# Side-chain replacements in an antibody Fv modelled against a DUF2007 protein

The target was a DUF2007 domain-containing protein from Cryomorphaceae, with this sequence: MNWVKVYSSNNLQHIELLKHILKENGIDAIVMNKQDSIYVTIGEIDLMVSVNDVLRSKKIISETKL

The starting Fv, numbered sequentially along each chain, was: VH: EVQLVESGGGLVQPGGSLRLSCAASGFTSIVLASSWVRQAPGKGLEWVSLIYYNDGDTYYADSVKGRFTISRDNSKNTLYLQMNSLRAEDTAVYYCARFVLDGSGLGLSVWGQGTLVTVSS VL: DIQMTQSPSSLSASVGDRVTITCQASQDVSNLLNWYQQKPGKAPKLLIYDATNLQTGVPSRFSGSGSGTDFTFTISSLQPEDIATYYCQQYYDDPYTFGQGTKVEIK

All structures and binding outcomes described here were computed, and none was measured.

(1) The first variant carried heavy Y52K, in CDR-H2. The starting design could not be placed reliably on the target, so Tyr52 had no assignable contacts. The variant was predicted to bind far better and became the template, the design on which further replacements were made. Lys52 lay against target Leu55. Its flexible hydrocarbon stem may have fitted beside this helix residue where a rigid ring could not.

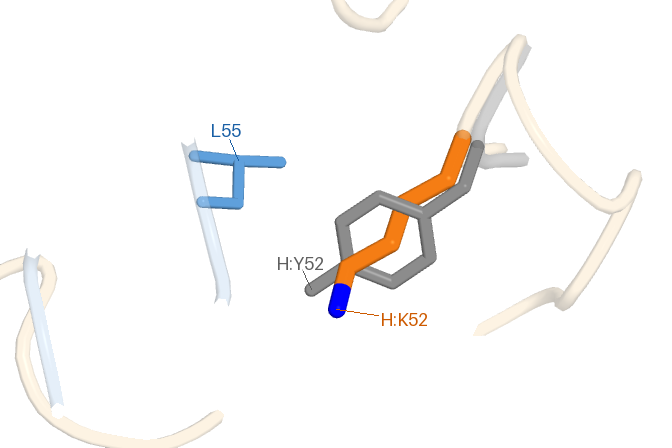
Heavy Y52K beside target Leu55, with the old side chain in gray, the new one in orange and the target's residues in blue. Dashes in these pictures mark polar contacts in a single prediction; the discussion ignores those that don't recur across predictions.

(2) Light Y91Q replaced a CDR-L3 tyrosine that only grazed target Lys58. Predicted binding was far worse, and the template was kept. The model no longer settled on a pose. So faint a contact does not explain the loss, but the ring may have supported the neighbouring loops.

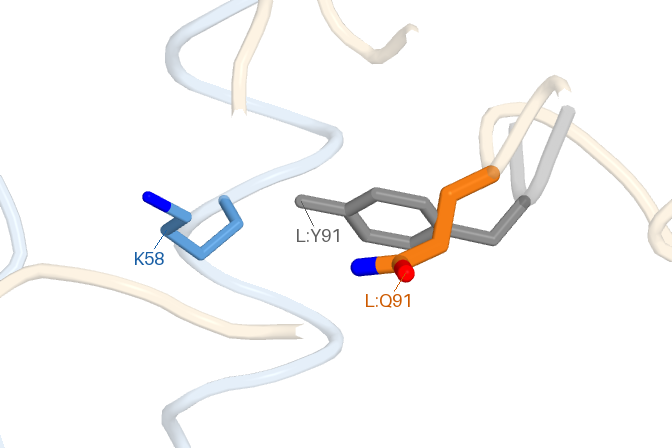
Light Y91Q with target Lys58.

(3) Light S30E + Y92R altered two loops. Ser30, in CDR-L1, lay against target Ser62 and hydrogen-bonded to its backbone, while Tyr92, in CDR-L3, packed against target Lys59 and Glu63 and hydrogen-bonded to the latter. The pair was predicted to bind far worse and was discarded. No reliable pose remained. Either long, charged side chain could have been unsuitable beside this helix.

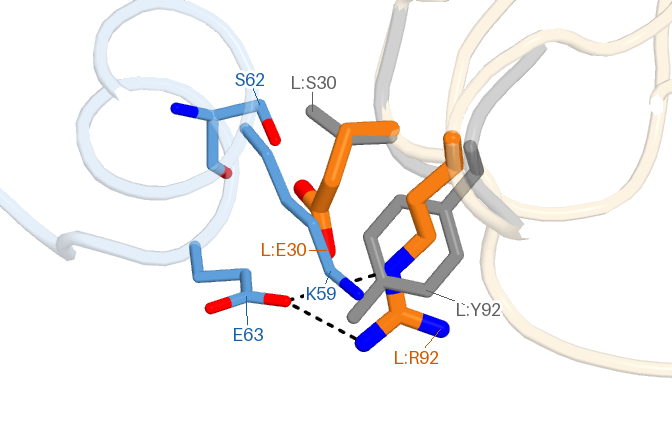
Light S30E + Y92R with target Lys59, Ser62 and Glu63.

(4) Light Y92V + D93W removed the same tyrosine and the adjacent aspartate, which formed a salt bridge with target Lys59. This variant was predicted to bind worse and was dropped. Val92 touched target Ser62 and hydrogen-bonded to Lys59 through its backbone, and Trp93 rested on target Glu63. These contacts, and others that shifted around them, probably did not make up for the lost salt bridge and tyrosine hydrogen bond.

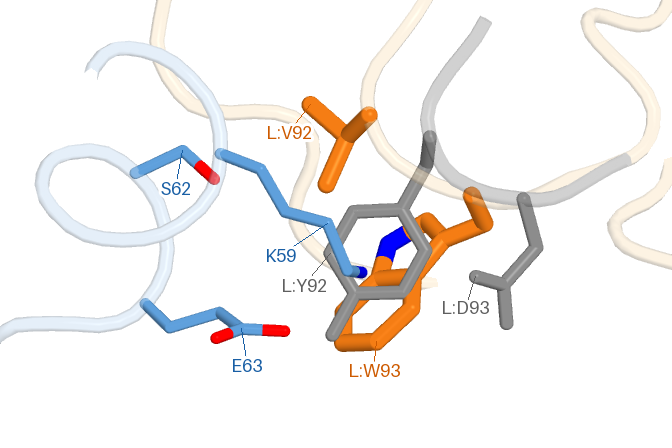
Light Y92V + D93W with target Lys59, Ser62 and Glu63.

(5) Heavy S104R lengthened a CDR-H3 residue whose backbone hydrogen-bonded to target Lys58. Predicted binding was about the same, so the template stayed. Arg104 lost that bond and lay along Lys5, on a target strand, apparently trading one modest contact for another.

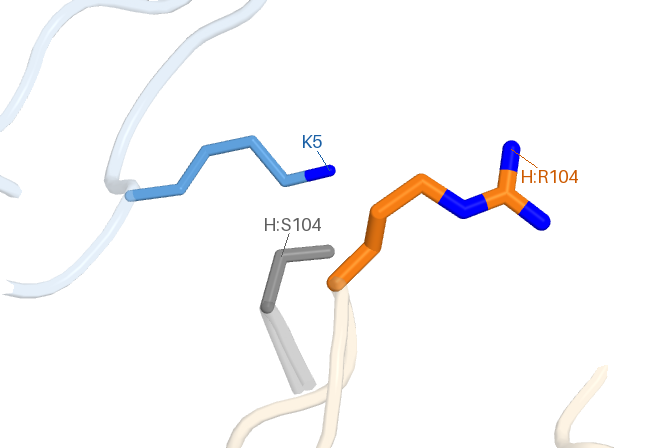
Heavy S104R with target Lys5.

(6) Light L32T shortened a CDR-L1 leucine that rested on target Lys59 and Ser62. The model predicted far worse binding, and the leucine was retained. The variant had no dependable pose. Threonine, being smaller, more polar and branched next to the backbone, probably could not fill the leucine's place against the helix.

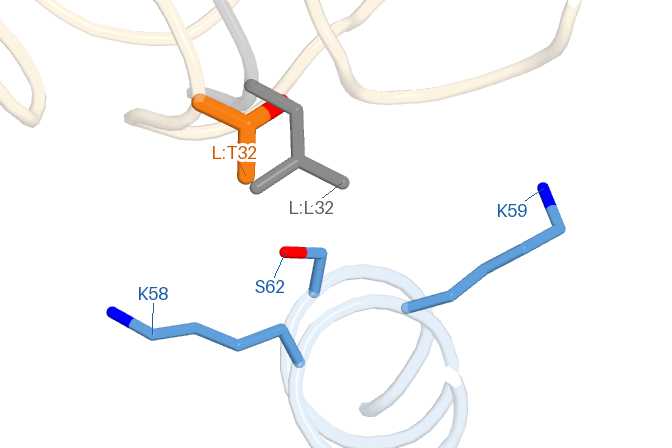
Light L32T with target Lys58, Lys59 and Ser62.

(7) In heavy L101F + light D93N, the CDR-H3 leucine had touched target Val4 and Val54, and the aspartate had paired with target Lys59. The combination was predicted to bind worse and was set aside. Phe101 reached only Val4, and Asn93 reduced the salt bridge to a neutral hydrogen bond. The poorer hydrophobic fit or the missing charge could each have been responsible.

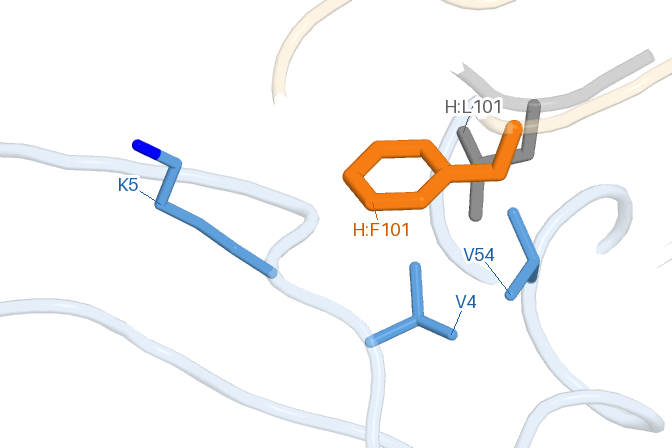
Heavy L101F with target Val4, Lys5 and Val54.

(8) Light L32I exchanged the leucine on target Lys59 and Ser62 for its isomer. Binding was predicted to be worse, and the template was unchanged. Ile32 merely brushed target Lys58, Lys59 and Ser62, and light Ser30 lost its hydrogen bond. Taken with the larger loss for threonine, this suggested that the position needed leucine's shape as well as its hydrophobicity.

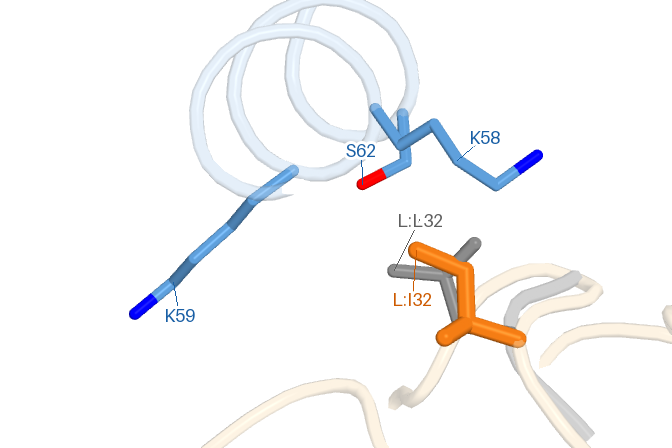
Light L32I with target Lys58, Lys59 and Ser62.

(9) Heavy G105S + light N31F changed a CDR-H3 glycine with no lasting target contact and a CDR-L1 asparagine that skimmed target Ser62. The pair was predicted to bind better and became the template. Phe31 packed against Ser62, while Ser105 still made no steady contact. Heavy Leu106 moved from target Leu55 to Lys58, which light Leu32 now also touched, and heavy Ser104 lost its bond to that lysine. The ring's broader surface was a plausible cause of the gain, though the serine might also have helped by stiffening its loop.

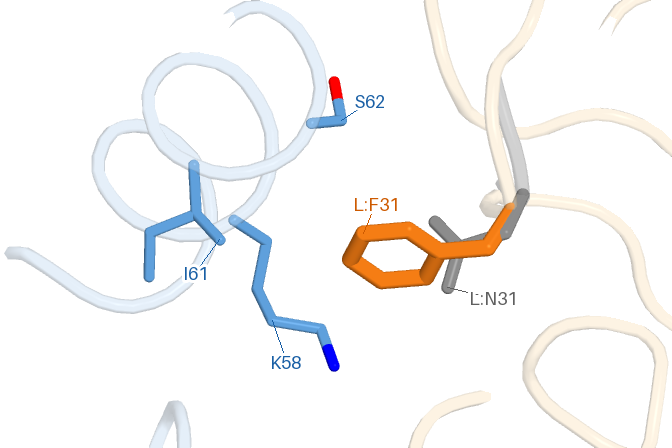
Light N31F with target Lys58, Ile61 and Ser62.

(10) Light Y92T replaced only the tyrosine that packed on target Lys59 and Glu63 and hydrogen-bonded to Glu63. The prediction was for worse binding, so the tyrosine stayed. Thr92 made only glancing contact with target Lys59 and Ser62. Light Tyr91 gained a hydrogen bond to target Lys58, but light Ser30 lost its bond to Ser62, light Phe31 left that residue, and heavy Leu101 left target Val54. The branched side chain seemed to have unsettled the fit well beyond its own position.

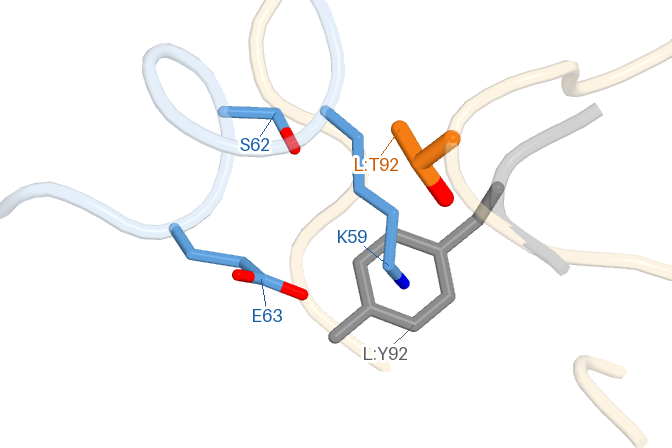
Light Y92T with target Lys59, Ser62 and Glu63.

(11) Heavy I30V + light Y92F trimmed a methyl group from a CDR-H1 isoleucine on target Val51 and removed the tyrosine hydroxyl that bonded to target Glu63. This variant was predicted to bind worse and was not kept. Both new residues packed against the same partners as before. The missing hydrogen bond was the visible difference, although the smaller Val30 may have contributed.

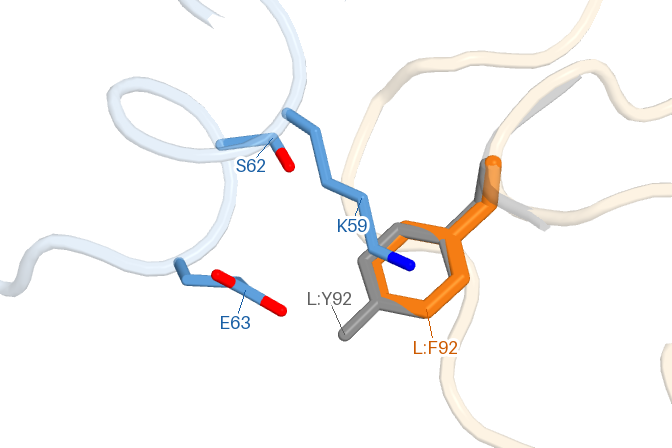
Light Y92F with target Lys59, Ser62 and Glu63.

(12) Heavy N54D + light Y92H changed the tyrosine on target Lys59 and Glu63, along with a CDR-H2 asparagine that touched target Asn52 and hydrogen-bonded to its backbone. Worse binding was predicted, and the template stood. Asp54 stayed against Asn52 without the bond, perhaps because a carboxylate cannot donate one as an amide can. His92 bonded to Lys59 through its backbone but only packed against Glu63, so either position could have caused the loss.

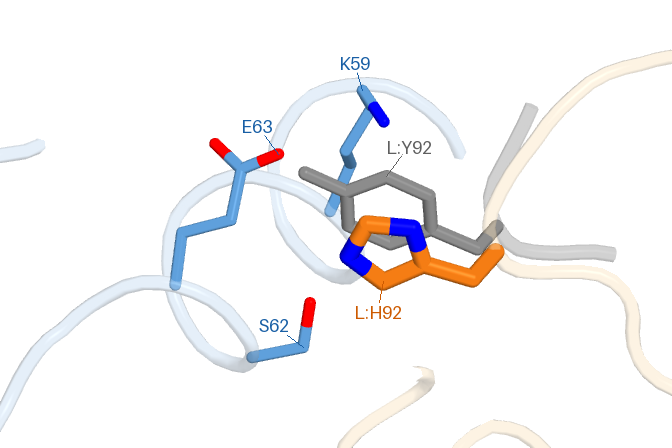
Light Y92H with target Lys59, Ser62 and Glu63.

(13) Heavy F99I + L106T replaced two CDR-H3 residues, a phenylalanine on target Leu55 and a leucine on target Lys58. The variant was predicted to bind better and was adopted as the template. Ile99 made no steady target contact, but Thr106 packed against both Leu55 and Lys58 and hydrogen-bonded to the lysine. Heavy Ser104 regained its bond to Lys58, and light Phe31 reached that residue as light Leu32 left it. Heavy Leu101 lost target Val54, and light Tyr92 exchanged its bond to target Glu63 for a backbone bond to Lys59. Threonine's methyl and hydroxyl plausibly suited a leucine and lysine lying close together, while the smaller Ile99 may have let the loop settle.

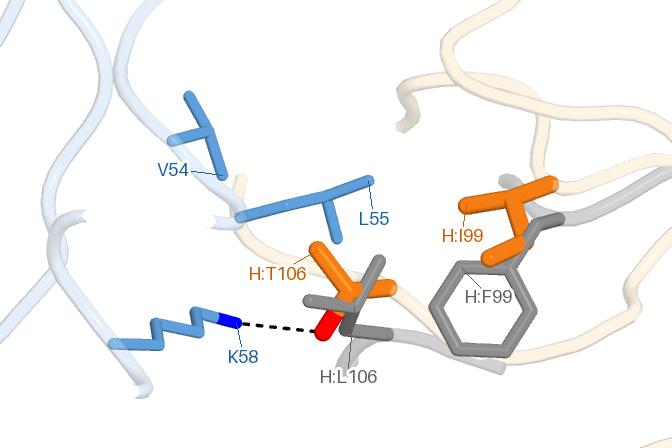
Heavy F99I + L106T with target Val54, Leu55 and Lys58.

(14) Heavy T106V + light Y92H removed the hydroxyl bonded to target Lys58 and replaced the tyrosine, which now lay on target Ser62 and Glu63. The pair was predicted to bind worse and was rejected. Val106 kept the packing on target Leu55 and Lys58 but not the hydrogen bond, His92 kept only the backbone bond to target Lys59, and light Phe31 slipped off Lys58. Because valine resembles threonine in shape, the result was consistent with a useful hydroxyl, although the histidine could have shared the blame.

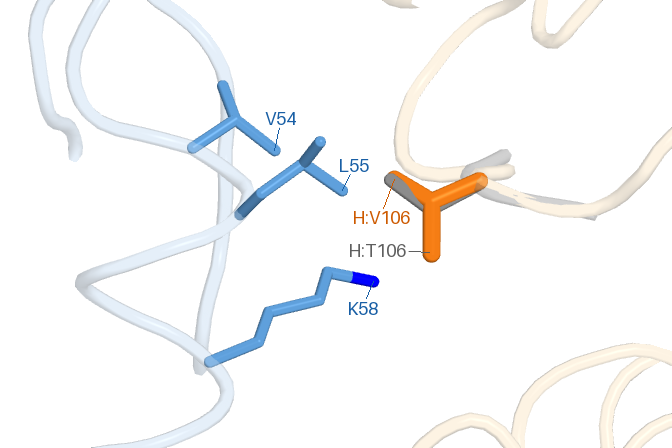
Heavy T106V with target Val54, Leu55 and Lys58.

(15) Heavy N54D + light Y92P altered the asparagine bonded to the backbone of target Asn52 and the tyrosine whose own backbone bonded to target Lys59. Predicted binding was worse, and neither replacement was carried forward. Asp54 and Pro92 still touched those partners, and light Leu32 regained target Lys58, but both hydrogen bonds were gone. Proline may have constrained CDR-L3 unfavorably, while aspartate again lacked a donor.

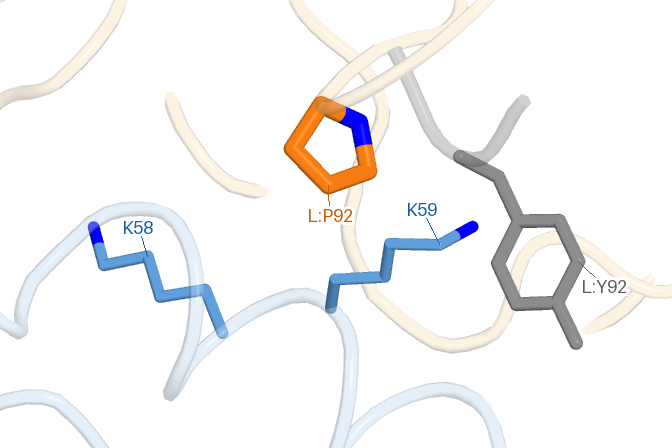
Light Y92P with target Lys58 and Lys59, the old binder being superimposed on the new pose.

(16) Light Y92S removed the ring that lay on target Ser62 and Glu63. The variant was predicted to bind about as well as the template, which was retained. Ser92 preserved only the backbone bond to target Lys59. The ring therefore seemed dispensable in this template, where its bond to Glu63 was already absent. The earlier loss with threonine may have reflected that residue's branching or the different template.

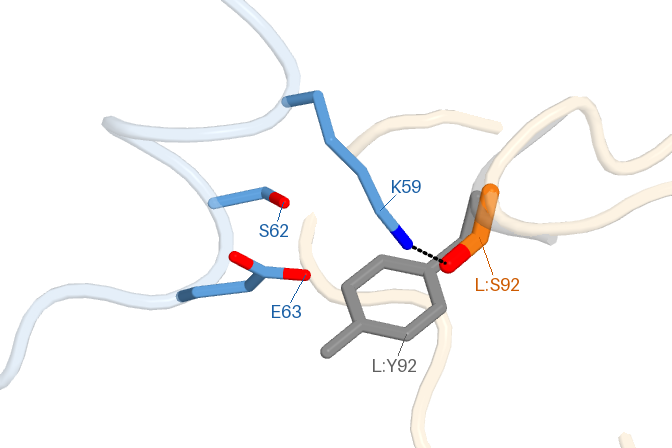
Light Y92S with target Lys59, Ser62 and Glu63.

(17) Heavy L32W + light L32N replaced a CDR-H1 leucine on target Val54 and Leu55 and the CDR-L1 leucine on target Ser62. The model predicted far worse binding, and both leucines stayed. No reliable pose was found. Tryptophan may have crowded the helix, but the polar asparagine alone might have sufficed, given the earlier results at light position 32.

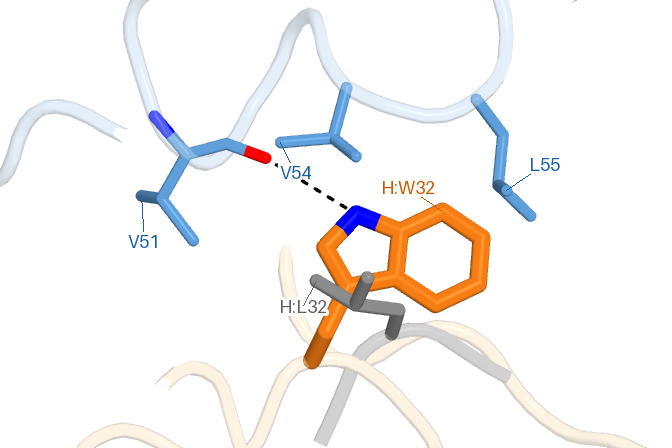
Heavy L32W with target Val51, Val54 and Leu55.

The best design overall was variant 13, which carried heavy Y52K + F99I + G105S + L106T and light N31F. It had a confidently modelled interface and was predicted to bind far better than the starting Fv.

Its sequence was: VH: EVQLVESGGGLVQPGGSLRLSCAASGFTSIVLASSWVRQAPGKGLEWVSLIKYNDGDTYYADSVKGRFTISRDNSKNTLYLQMNSLRAEDTAVYYCARIVLDGSSTGLSVWGQGTLVTVSS VL: DIQMTQSPSSLSASVGDRVTITCQASQDVSFLLNWYQQKPGKAPKLLIYDATNLQTGVPSRFSGSGSGTDFTFTISSLQPEDIATYYCQQYYDDPYTFGQGTKVEIK

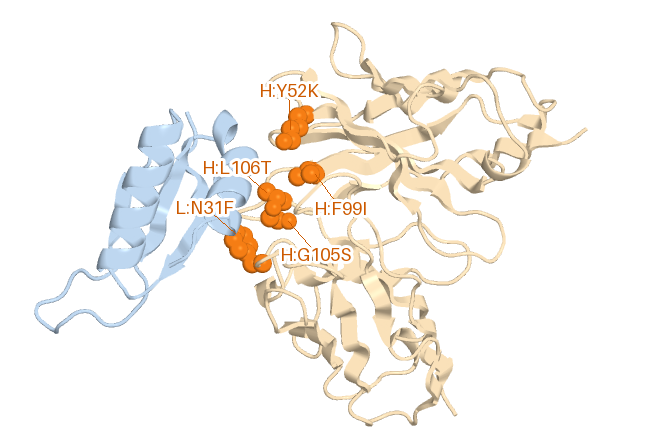
The whole final complex, with the target in pale blue, the binder in pale orange and the side chains that differ from the start as orange spheres.

The predictions favored a heavy chain that covered the target's hydrophobic residues with aliphatic groups: Ile30 on target Val51, Leu32 on Val54 and Leu55, the stem of Lys52 on Leu55, and Leu101 on Val4. They also favored polar partners for the two helix lysines. Target Lys58 took hydrogen bonds from heavy Thr106 and the backbone of heavy Ser104, and a salt bridge from light Asp50. Target Lys59 paired with light Asp93 and the backbone of light residue 92. Heavy Asn54 and Ser104 added hydrogen bonds to the backbones of target Asn52 and Lys5, respectively.

In the light chain, the preferred design had an aromatic ring at position 31, spanning target Lys58, Ile61 and Ser62, with Ser30 and Leu32 also against Ser62. The clearest single replacements to avoid were threonine or isoleucine at light 32 and glutamine at light 91. Light 92 tolerated serine in the final template, but threonine was unfavorable in an earlier one. Evidence from paired replacements was less certain, but it argued against removing the charge at light 93, the amide at heavy 54 or the hydroxyl at heavy 106, against large rings at heavy 32 and 101, and against long charged side chains at light 30 and 92.